The target is a DUF2505 domain-containing protein from the bacterium Nitriliruptor, and the binder is an 82-residue minibinder made of three helices. The structures, and every verdict on whether a change helps, come from computation; nothing here has been measured in a laboratory.

Target sequence: MKKRETHTFDAPIDQVWAMVTDPASHVAKAERAGHDNVEIVEEDVVDDRIRIRIARDVTLELPGFAKKVLSPKNHIISTDEWSDNGDGTYGGTFTTQFKDGAPVDLKGTTLIAPDGDDKTTYEVEIQLSIKVPMLGKKLENWAETDVEEQIRNEFAAGDEWLAKR
Starting binder sequence: GEEEEEADEAKEEAKALLQALAAGLPPERRKEWYDILDDLFAAFEEIKKEEDAEAPEKFLNQVMAVILVIYIFSISSSSSSQ

The two are predicted to dock like this:
Amino acid sequence: MKKRETHTFDAPIDQVWAMVTDPASHVAKAERAGHDNVEIVEEDVVDDRIRIRIARDVTLELPGFAKKVLSPKNHIISTDEWSDNGDGTYGGTFTTQFKDGAPVDLKGTTLIAPDGDDKTTYEVEIQLSIKVPMLGKKLENWAETDVEEQIRNEFAAGDEWLAKR
Amino acid sequence: GEEEEEADEAKEEAKALLQALAAGLPPERRKEWYDILDDLFAAFEEIKKEEDAEAPEKFLNQVMAVILVIYIFSISSSSSSQ
């Protein structure tokens, strides 16, 4: 499944660039989503390339018998990389790592560009692959709404961050 | 045999968990969930016919892992709107 979304931030590109390259903004986004134990596990800055890796936990309310079979705590690692395209825009990639054994590949690309002096367009392309026999495409289609809502929530987190400057 | 009995027990455990997770979904998402459950258990019966005795349990574990991932996204989105 591929999905492309675009958002306009009401801030100059320099401020949006500062946001996406600041690990604190990624932590705020995860905390806004209700995740626990949010940690910056990597921040690497070499030349114009920046990598930010955030780990966090999502705890599900599982029935007591399910706790014996499945862990209610789910550890998630997000990796974001950003670089200067050299033409006034910035580009990035991201991946999400779920618990071992999940046949889910969630990744994508990002692009930010000026929209005049005081706004910035943010484009994201997401790729979701679910490799389960017979059900993979059905599960991808079912997940599409949740992925879309997650993207909108992340844009909203960015709006809130930029409003506080 | 013993392999089939173990697969049926794993199926019943997965079914109980998936039904419990339905209670956490918005009403409009529950209908889609039940359709997925029907397809899941139909696919499980096809997987049971394979020569690999471990395939049924592996399949259920894979589906459960995926559904928990999707459920995490659904809950995370809902909590931010409360």

The target's site is largely hydrophobic. F65, A66, V69, L135, L139 and W142 lie on its helices, V58, V104, L106 and I130 on its strands, and L60, L70, F98 and P133 in its loops. Charge sits among them: K138, D146 and E149. In the starting model, binder helix 1 covers F65, A66 and L70, helix 2 runs along M134, K138 and W142, and helix 3 makes the widest set of contacts. Every substitution below is in the binder, and each mutant is compared with the reference, the best design so far.

## Positions 17, 62 and 77

In the reference, L17 on helix 1 touches the target's A66 and L70, while on helix 3 Q62 meets P103 and S77 meets E149. What happens with L17T/Q62L/S77T?

The modelled interface deteriorates sharply, and the reference stays. T17 now meets P63 and F65, but L62 and T77 make only glancing contacts. The whole binder also settles differently on the target, so the contacts cannot say which substitution is responsible.

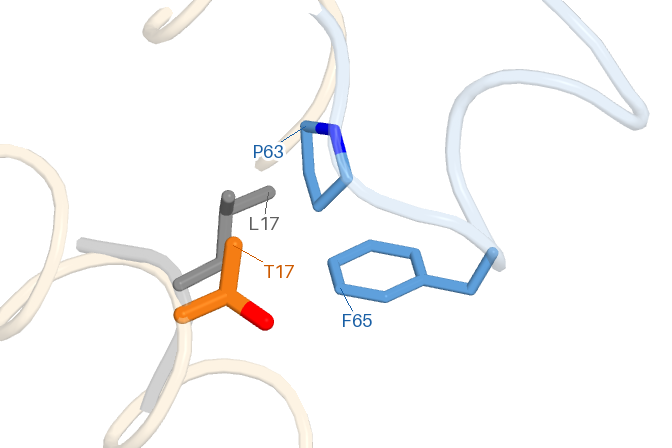
L17T, with the old side chain in gray, the new one in orange and target residues P63 and F65 in blue. The close-ups each come from a single predicted structure, whose polar contacts are dashed; the discussion ignores those that don't recur across predictions.

## Positions 13, 17 and 70

E13 on helix 1 has no steady partner, L17 covers the target's A66 and L70, and I70 on helix 3 lies against W142 and A143. Can the interface take E13A/L17F/I70E?

This mutant is predicted to be strongly deleterious, and the reference is kept. F17 gains contacts with L62, P63 and F65, yet E70 sits close to the target's D146. Two negative charges side by side probably repel, though the trial doesn't isolate that effect.

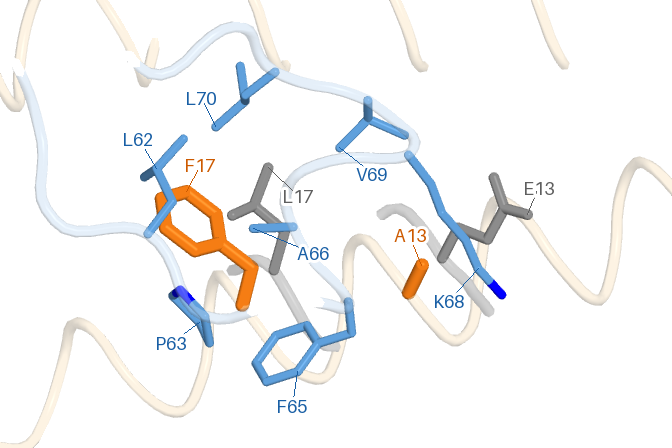
L17F and E13A, with target residues L62, P63, F65, A66, K68, V69 and L70.

## Positions 29, 47 and 76

On helix 2, R29 forms a salt bridge with the target's D146 and hydrogen-bonds to the backbone of W142, and I47 touches M134. On helix 3, S76 hydrogen-bonds to H35. What follows from R29F/I47L/S76Y?

The modelled interface deteriorates sharply; the reference is unchanged. The model no longer places the binder with any confidence, so there are no new contacts to read. One plausible factor is that phenylalanine has no charge to pair with D146.

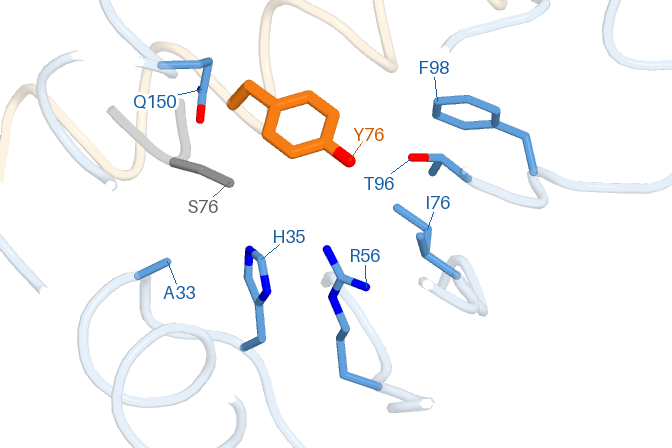
S76Y, with target residues A33, H35, R56, I76, T96, F98 and Q150.

## Positions 17, 63 and 65

L17 again covers the target's A66 and L70. On helix 3, V63 grazes V132 and L135, and A65 rests on A102. Do larger side chains, L17F/V63Y/A65R, serve better?

They are predicted to be deleterious together, so the reference stands. Y63 gains contacts with V132, L135 and L139 and R65 reaches L70, but F17 keeps only P63, and helix 2 loses contacts with M134 and L135. The bulk may disturb the fit elsewhere.

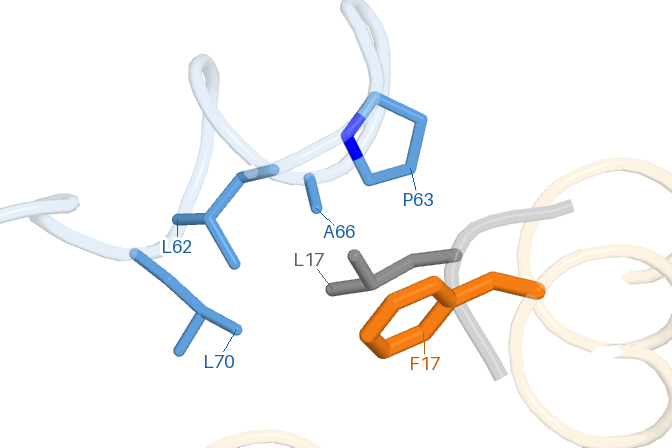
L17F, with target residues L62, P63, A66 and L70.

## Positions 40, 72 and 73

All three residues are hydrophobic: L40 on helix 2 touches the target's L135, and on helix 3 I72 spans V58, L60, N74 and I76 while F73 meets F98 and L106. How does L40E/I72L/F73W fare?

The modelled interface deteriorates sharply, and the reference remains. Again the binder has no trustworthy placement. A charged glutamate facing L135 is a likely contributor, but the three changes cannot be separated.

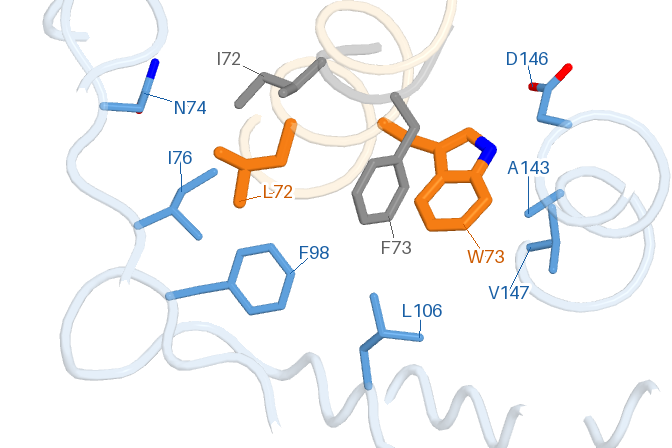
I72L and F73W, with target residues N74, I76, F98, L106, A143, D146 and V147.

## Positions 13, 62 and 74

E13 has no steady partner, Q62 touches the target's P103, and S74 on helix 3 grazes D146. Would E13L/Q62L/S74Y add useful contact?

The mutant is predicted to be deleterious and is not carried forward. Y74 does gain W142 and D146, but L62 only brushes V132 and P133, and L13 finds nothing steady. The binder shifts and helix 2 loses several contacts, which leaves the cause open.

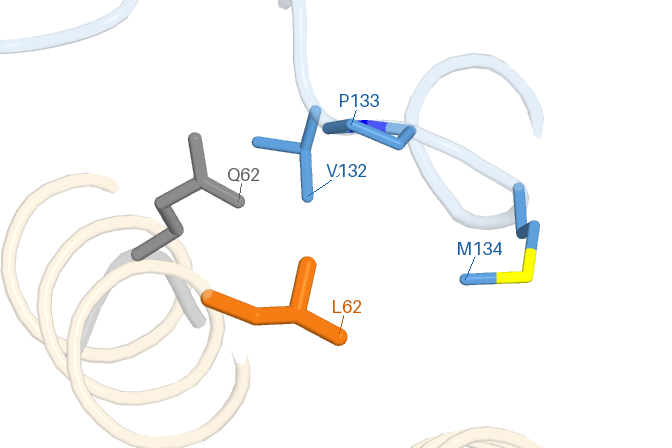
Q62L, with target residues V132, P133 and M134.

## Positions 29 and 63

R29 holds the target's D146 and W142, and V63 grazes V132 and L135. Does R29K/V63A keep enough of this?

It is predicted to be neutral, and the reference is retained. K29 forms salt bridges with D146 and E149, while A63 only grazes V132. Keeping a positive charge at position 29 probably preserves what matters there.

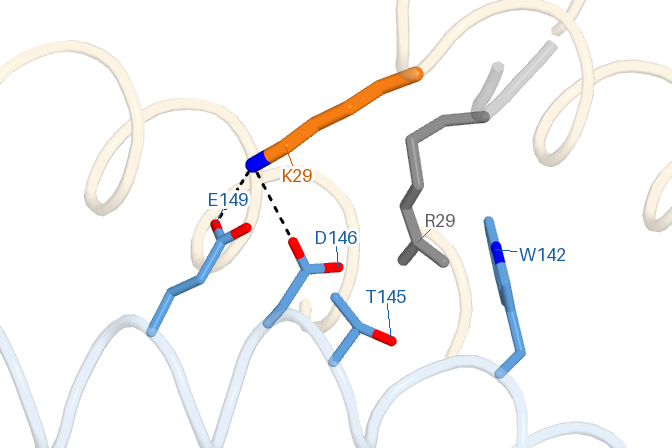
R29K, with target residues W142, T145, D146 and E149.

## Positions 36, 65 and 77

I36 on helix 2 packs against the target's K138 and W142, A65 meets A102, and S77 meets E149. What does I36E/A65M/S77H do?

The modelled interface deteriorates, so the reference holds its place. E36 forms a salt bridge with K138 but loses W142; M65 adds P103, and H77 has no steady contact. The new charge pair may not repay the lost hydrophobic contact, especially as D39 already pairs with K138.

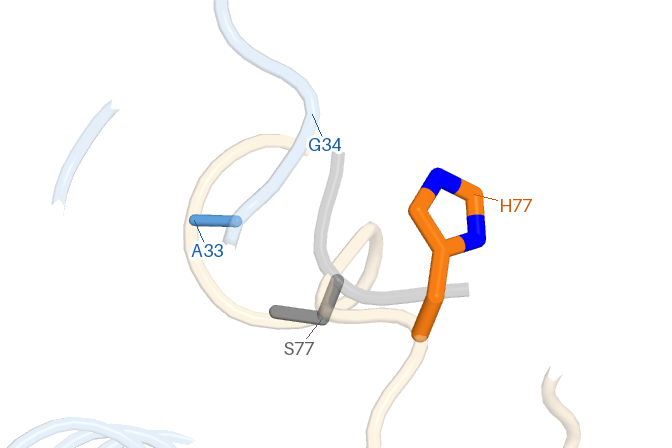
S77H, with target residues A33 and G34.

## Positions 68 and 77

On helix 3, L68 touches the target's L70 and S77 touches E149. Is L68Q/S77T a fair exchange?

The modelled interface improves, and this mutant becomes the new reference. Q68 keeps L70, adds S71 and N74, and hydrogen-bonds to N74 and to the backbone of S71. T77 still meets E149. A polar side chain probably suits this polar patch better than leucine does.

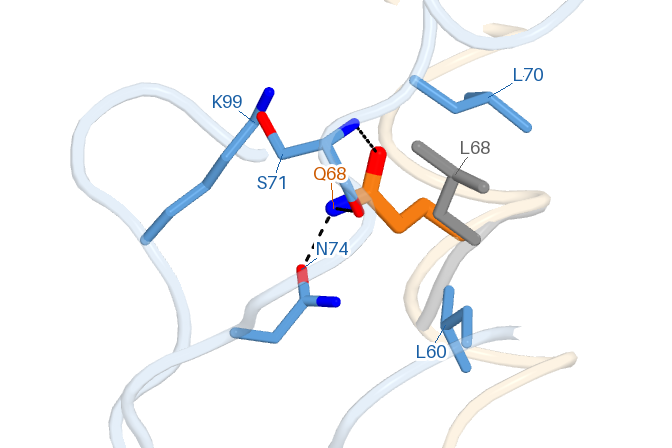
L68Q, with target residues L60, L70, S71, N74 and K99.

## Positions 17, 47 and 73

L17 now touches the target's F65, A66 and L70, I47 touches M134, and F73 reaches F98, L106 and V147. Can L17M/I47V/F73E stand in for them?

Together they are predicted to be deleterious, and the reference stays. M17 keeps all its contacts and V47 grazes M134, but E73 only brushes L106, D146 and Q150. An acid is probably a poor replacement for a ring among hydrophobic residues, and D146 is close by.

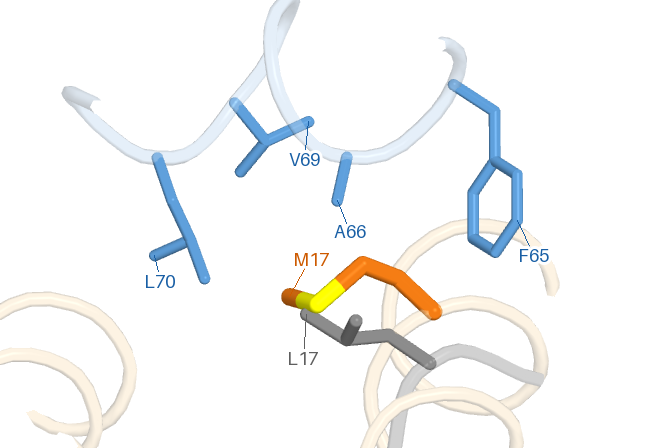
L17M, with target residues F65, A66, V69 and L70.

## Positions 17, 66 and 79

L17 covers the target's F65, A66 and L70. On helix 3, V66 meets P103, V104 and I130, and S79 hydrogen-bonds to the backbone of A33. What comes of L17T/V66A/S79R?

The modelled interface improves, and the mutant becomes the reference. T17 touches A66, V69 and L70, A66 keeps only P103, and R79 hydrogen-bonds to the backbone of T59. Neighbouring A16 and V63 gain contacts, but nothing shows which substitution deserves the credit.

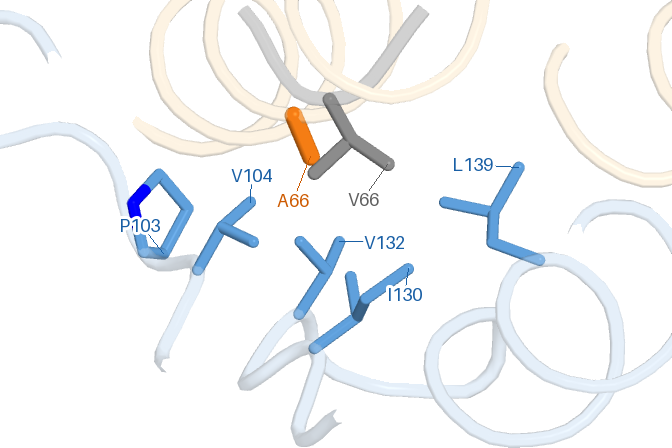
V66A, with target residues P103, V104, I130, V132 and L139.

## Positions 13, 68 and 73

E13 now forms a salt bridge with the target's K68, Q68 hydrogen-bonds to N74 and the backbone of S71, and F73 meets F98 and L106. How much changes with E13S/Q68R/F73L?

Very little: the mutant is predicted to be neutral, and the reference is kept. S13 loses the salt bridge, while R68 gains one with D100 and still hydrogen-bonds to N74. L73 makes only light contacts. Gains and losses may simply offset each other.

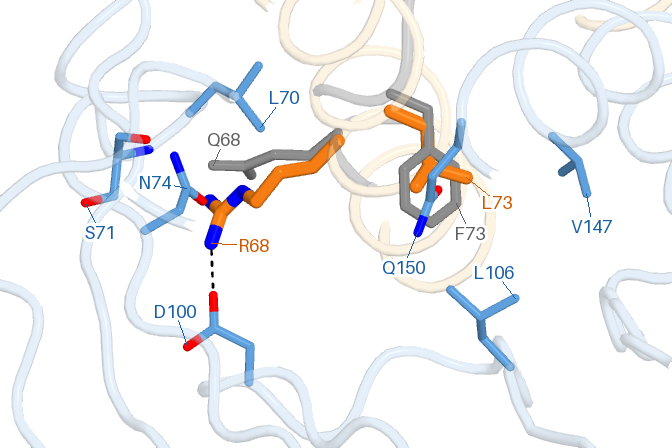
Q68R and F73L, with target residues L70, S71, N74, D100, L106, V147 and Q150.

## Positions 63, 76 and 80

V63 touches the target's V132 and L135; S76 grazes A33, H35 and V58; S80, near the end of helix 3, grazes R32, A33 and N153. Do V63A/S76N/S80E strengthen the hold?

The prediction is neutral, so the reference does not change. N76 hydrogen-bonds to H35 and E80 forms a salt bridge with R32, but A63 is reduced to grazing contact and Q68 loses N74. Here too, the losses may cancel the gains.

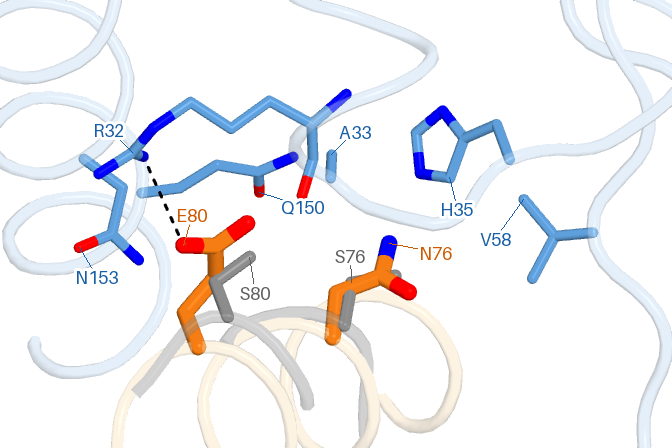
S80E and S76N, with target residues R32, A33, H35, V58, Q150 and N153.

## Positions 25, 59 and 74

L25, in the loop between helices 1 and 2, touches the target's W142, as does S74. F59 on helix 3 lies against P133 and L135. What does L25M/F59W/S74G bring?

No clear difference: it is predicted to be neutral and is not adopted. M25 keeps W142, G74 loses it, and W59 adds V132 and a hydrogen bond to the backbone of P133. Another aromatic ring appears to do the job of the first.

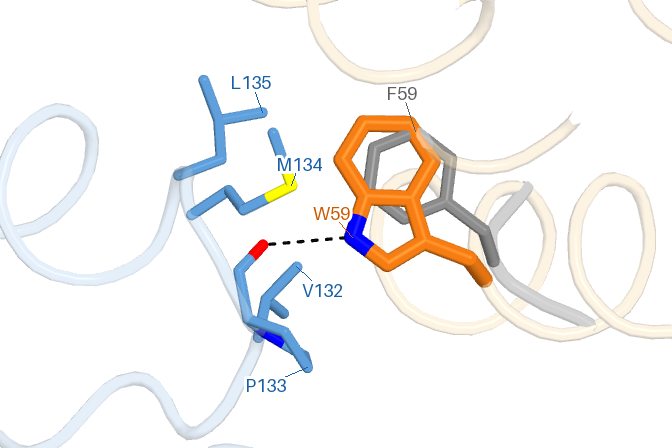
F59W, with target residues V132, P133, M134 and L135.

## Positions 29 and 69

R29 pairs with the target's D146 and contacts W142, and V69 on helix 3 touches F98 and V104. Does R29K/V69A hold up?

It is predicted to be neutral, and the reference remains. K29 keeps D146 and W142 and adds a hydrogen bond to T145, while the smaller A69 still touches F98 and V104. The retained positive charge is a likely reason for so little change.

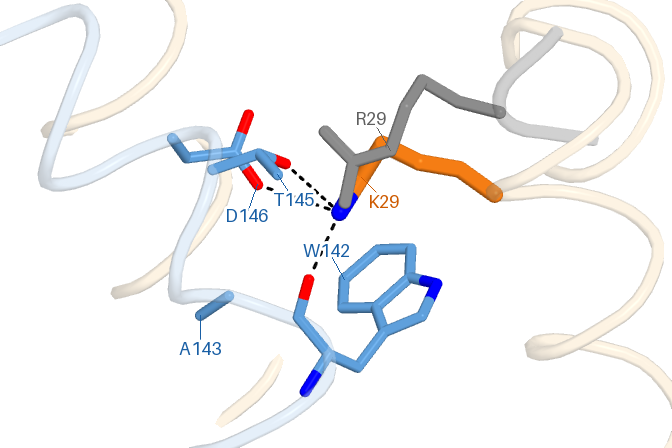
R29K, with target residues W142, A143, T145 and D146.

## Positions 36, 43 and 70

I36 packs against the target's K138, L139 and W142, A43 on helix 2 meets M134, and I70 touches L139, W142 and A143. Is there room for I36Y/A43W/I70V?

The modelled interface deteriorates sharply, and the reference stands. Y36 loses W142, W43 adds L135, and V70 has no steady contact. The binder shifts as well, perhaps because the two large rings do not fit the existing arrangement.

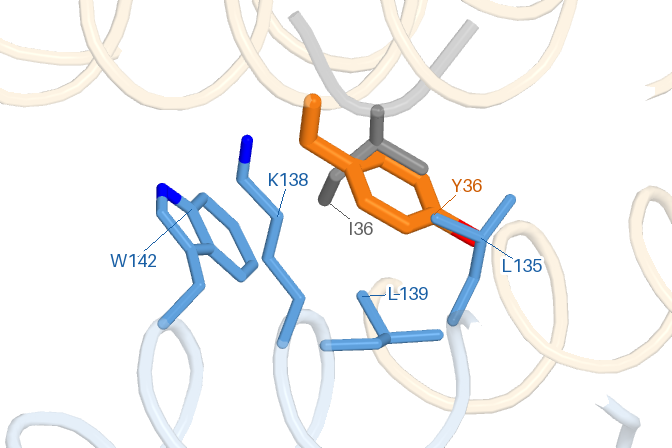
I36Y, with target residues L135, K138, L139 and W142.

## Positions 33, 63 and 80

W33 on helix 2 touches the target's W142, V63 touches V132 and L135, and S80 grazes R32, A33 and N153. What if all three shrink, as W33L/V63A/S80A?

The modelled interface improves, and this mutant becomes the reference. L33 keeps W142, A63 grazes its old partners, and A80 rests on N153. Nearby, E32 gains a hydrogen bond to W142. Smaller side chains may let their neighbours settle better, but the three effects are not separated.

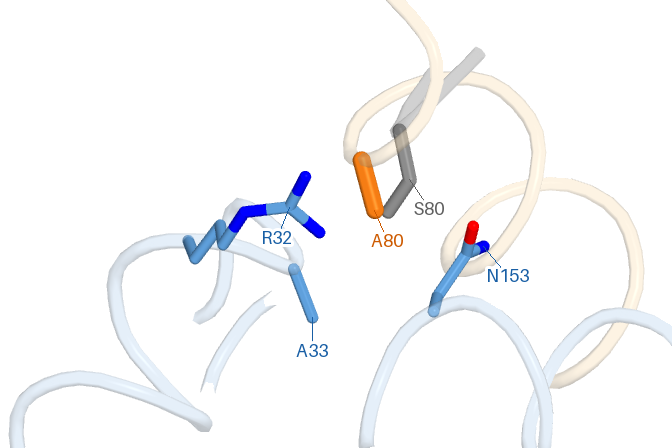
S80A, with target residues R32, A33 and N153.

## Positions 59 and 73

F59 touches the target's V132, P133 and L135, and F73 touches F98, L106 and V147. Does F59W/F73M make a difference?

The mutant is predicted to be neutral, and the reference stays. W59 keeps its contacts and adds a hydrogen bond to the backbone of P133. M73 holds V147 and gains D146 but gives up F98 and L106, so one change may balance the other.

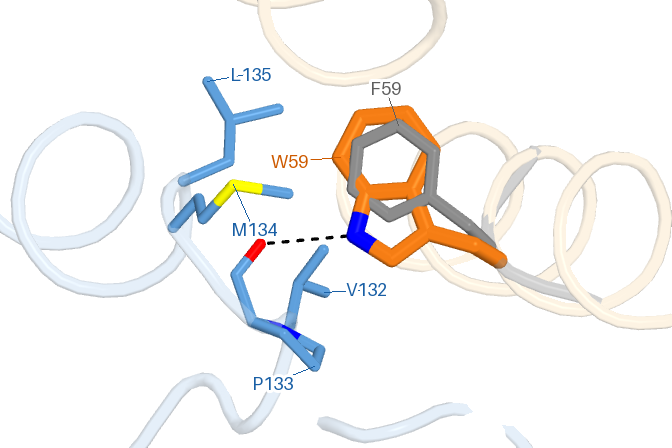
F59W, with target residues V132, P133, M134 and L135.

## What this target wants from a binder

The best design is therefore the reference set by W33L/V63A/S80A, which is predicted to be far better than the start.

Final binder sequence: GEEEEEADEAKEEAKATLQALAAGLPPERRKELYDILDDLFAAFEEIKKEEDAEAPEKFLNQAMAAIQVIYIFSISTSRASQ

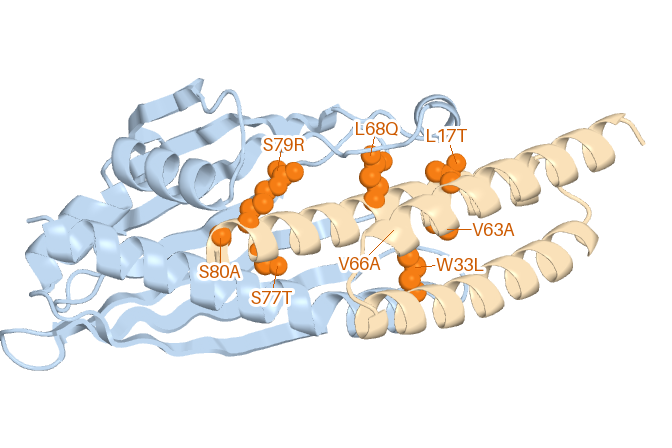
The whole final complex, with the target in pale blue, the binder in pale orange and the side chains that differ from the start as orange spheres.

The predictions favor a hydrophobic core with a few well-placed polar contacts. On helix 2, I36 and L40 face the target's K138, L139, W142 and L135; the mutants that put glutamate at either position, or tyrosine at 36, all fare worse. Position 29 wants a positive charge for D146: lysine is tolerated twice, while the mutant with phenylalanine fails badly.

On helix 3, position 59 accepts either phenylalanine or tryptophan against P133 and L135. I70 is best left alone, since the mutants with glutamate or valine there do much worse. Position 73 tolerates leucine or methionine, but the mutants with glutamate or tryptophan lose ground. Position 68 suits a polar side chain that can reach S71 and N74. Small residues serve well at 63 and 80, and bulky ones at 43, 65 and 76 appear only in mutants that do worse.

Position 17 is less settled: threonine appears in both a poor mutant and an improved one, while phenylalanine and methionine appear only in poor ones. Most of these changes were made in groups, so such lessons are leanings. The safest course is to avoid acids near D146 or in the hydrophobic core, and to avoid adding bulk where the fit is already close.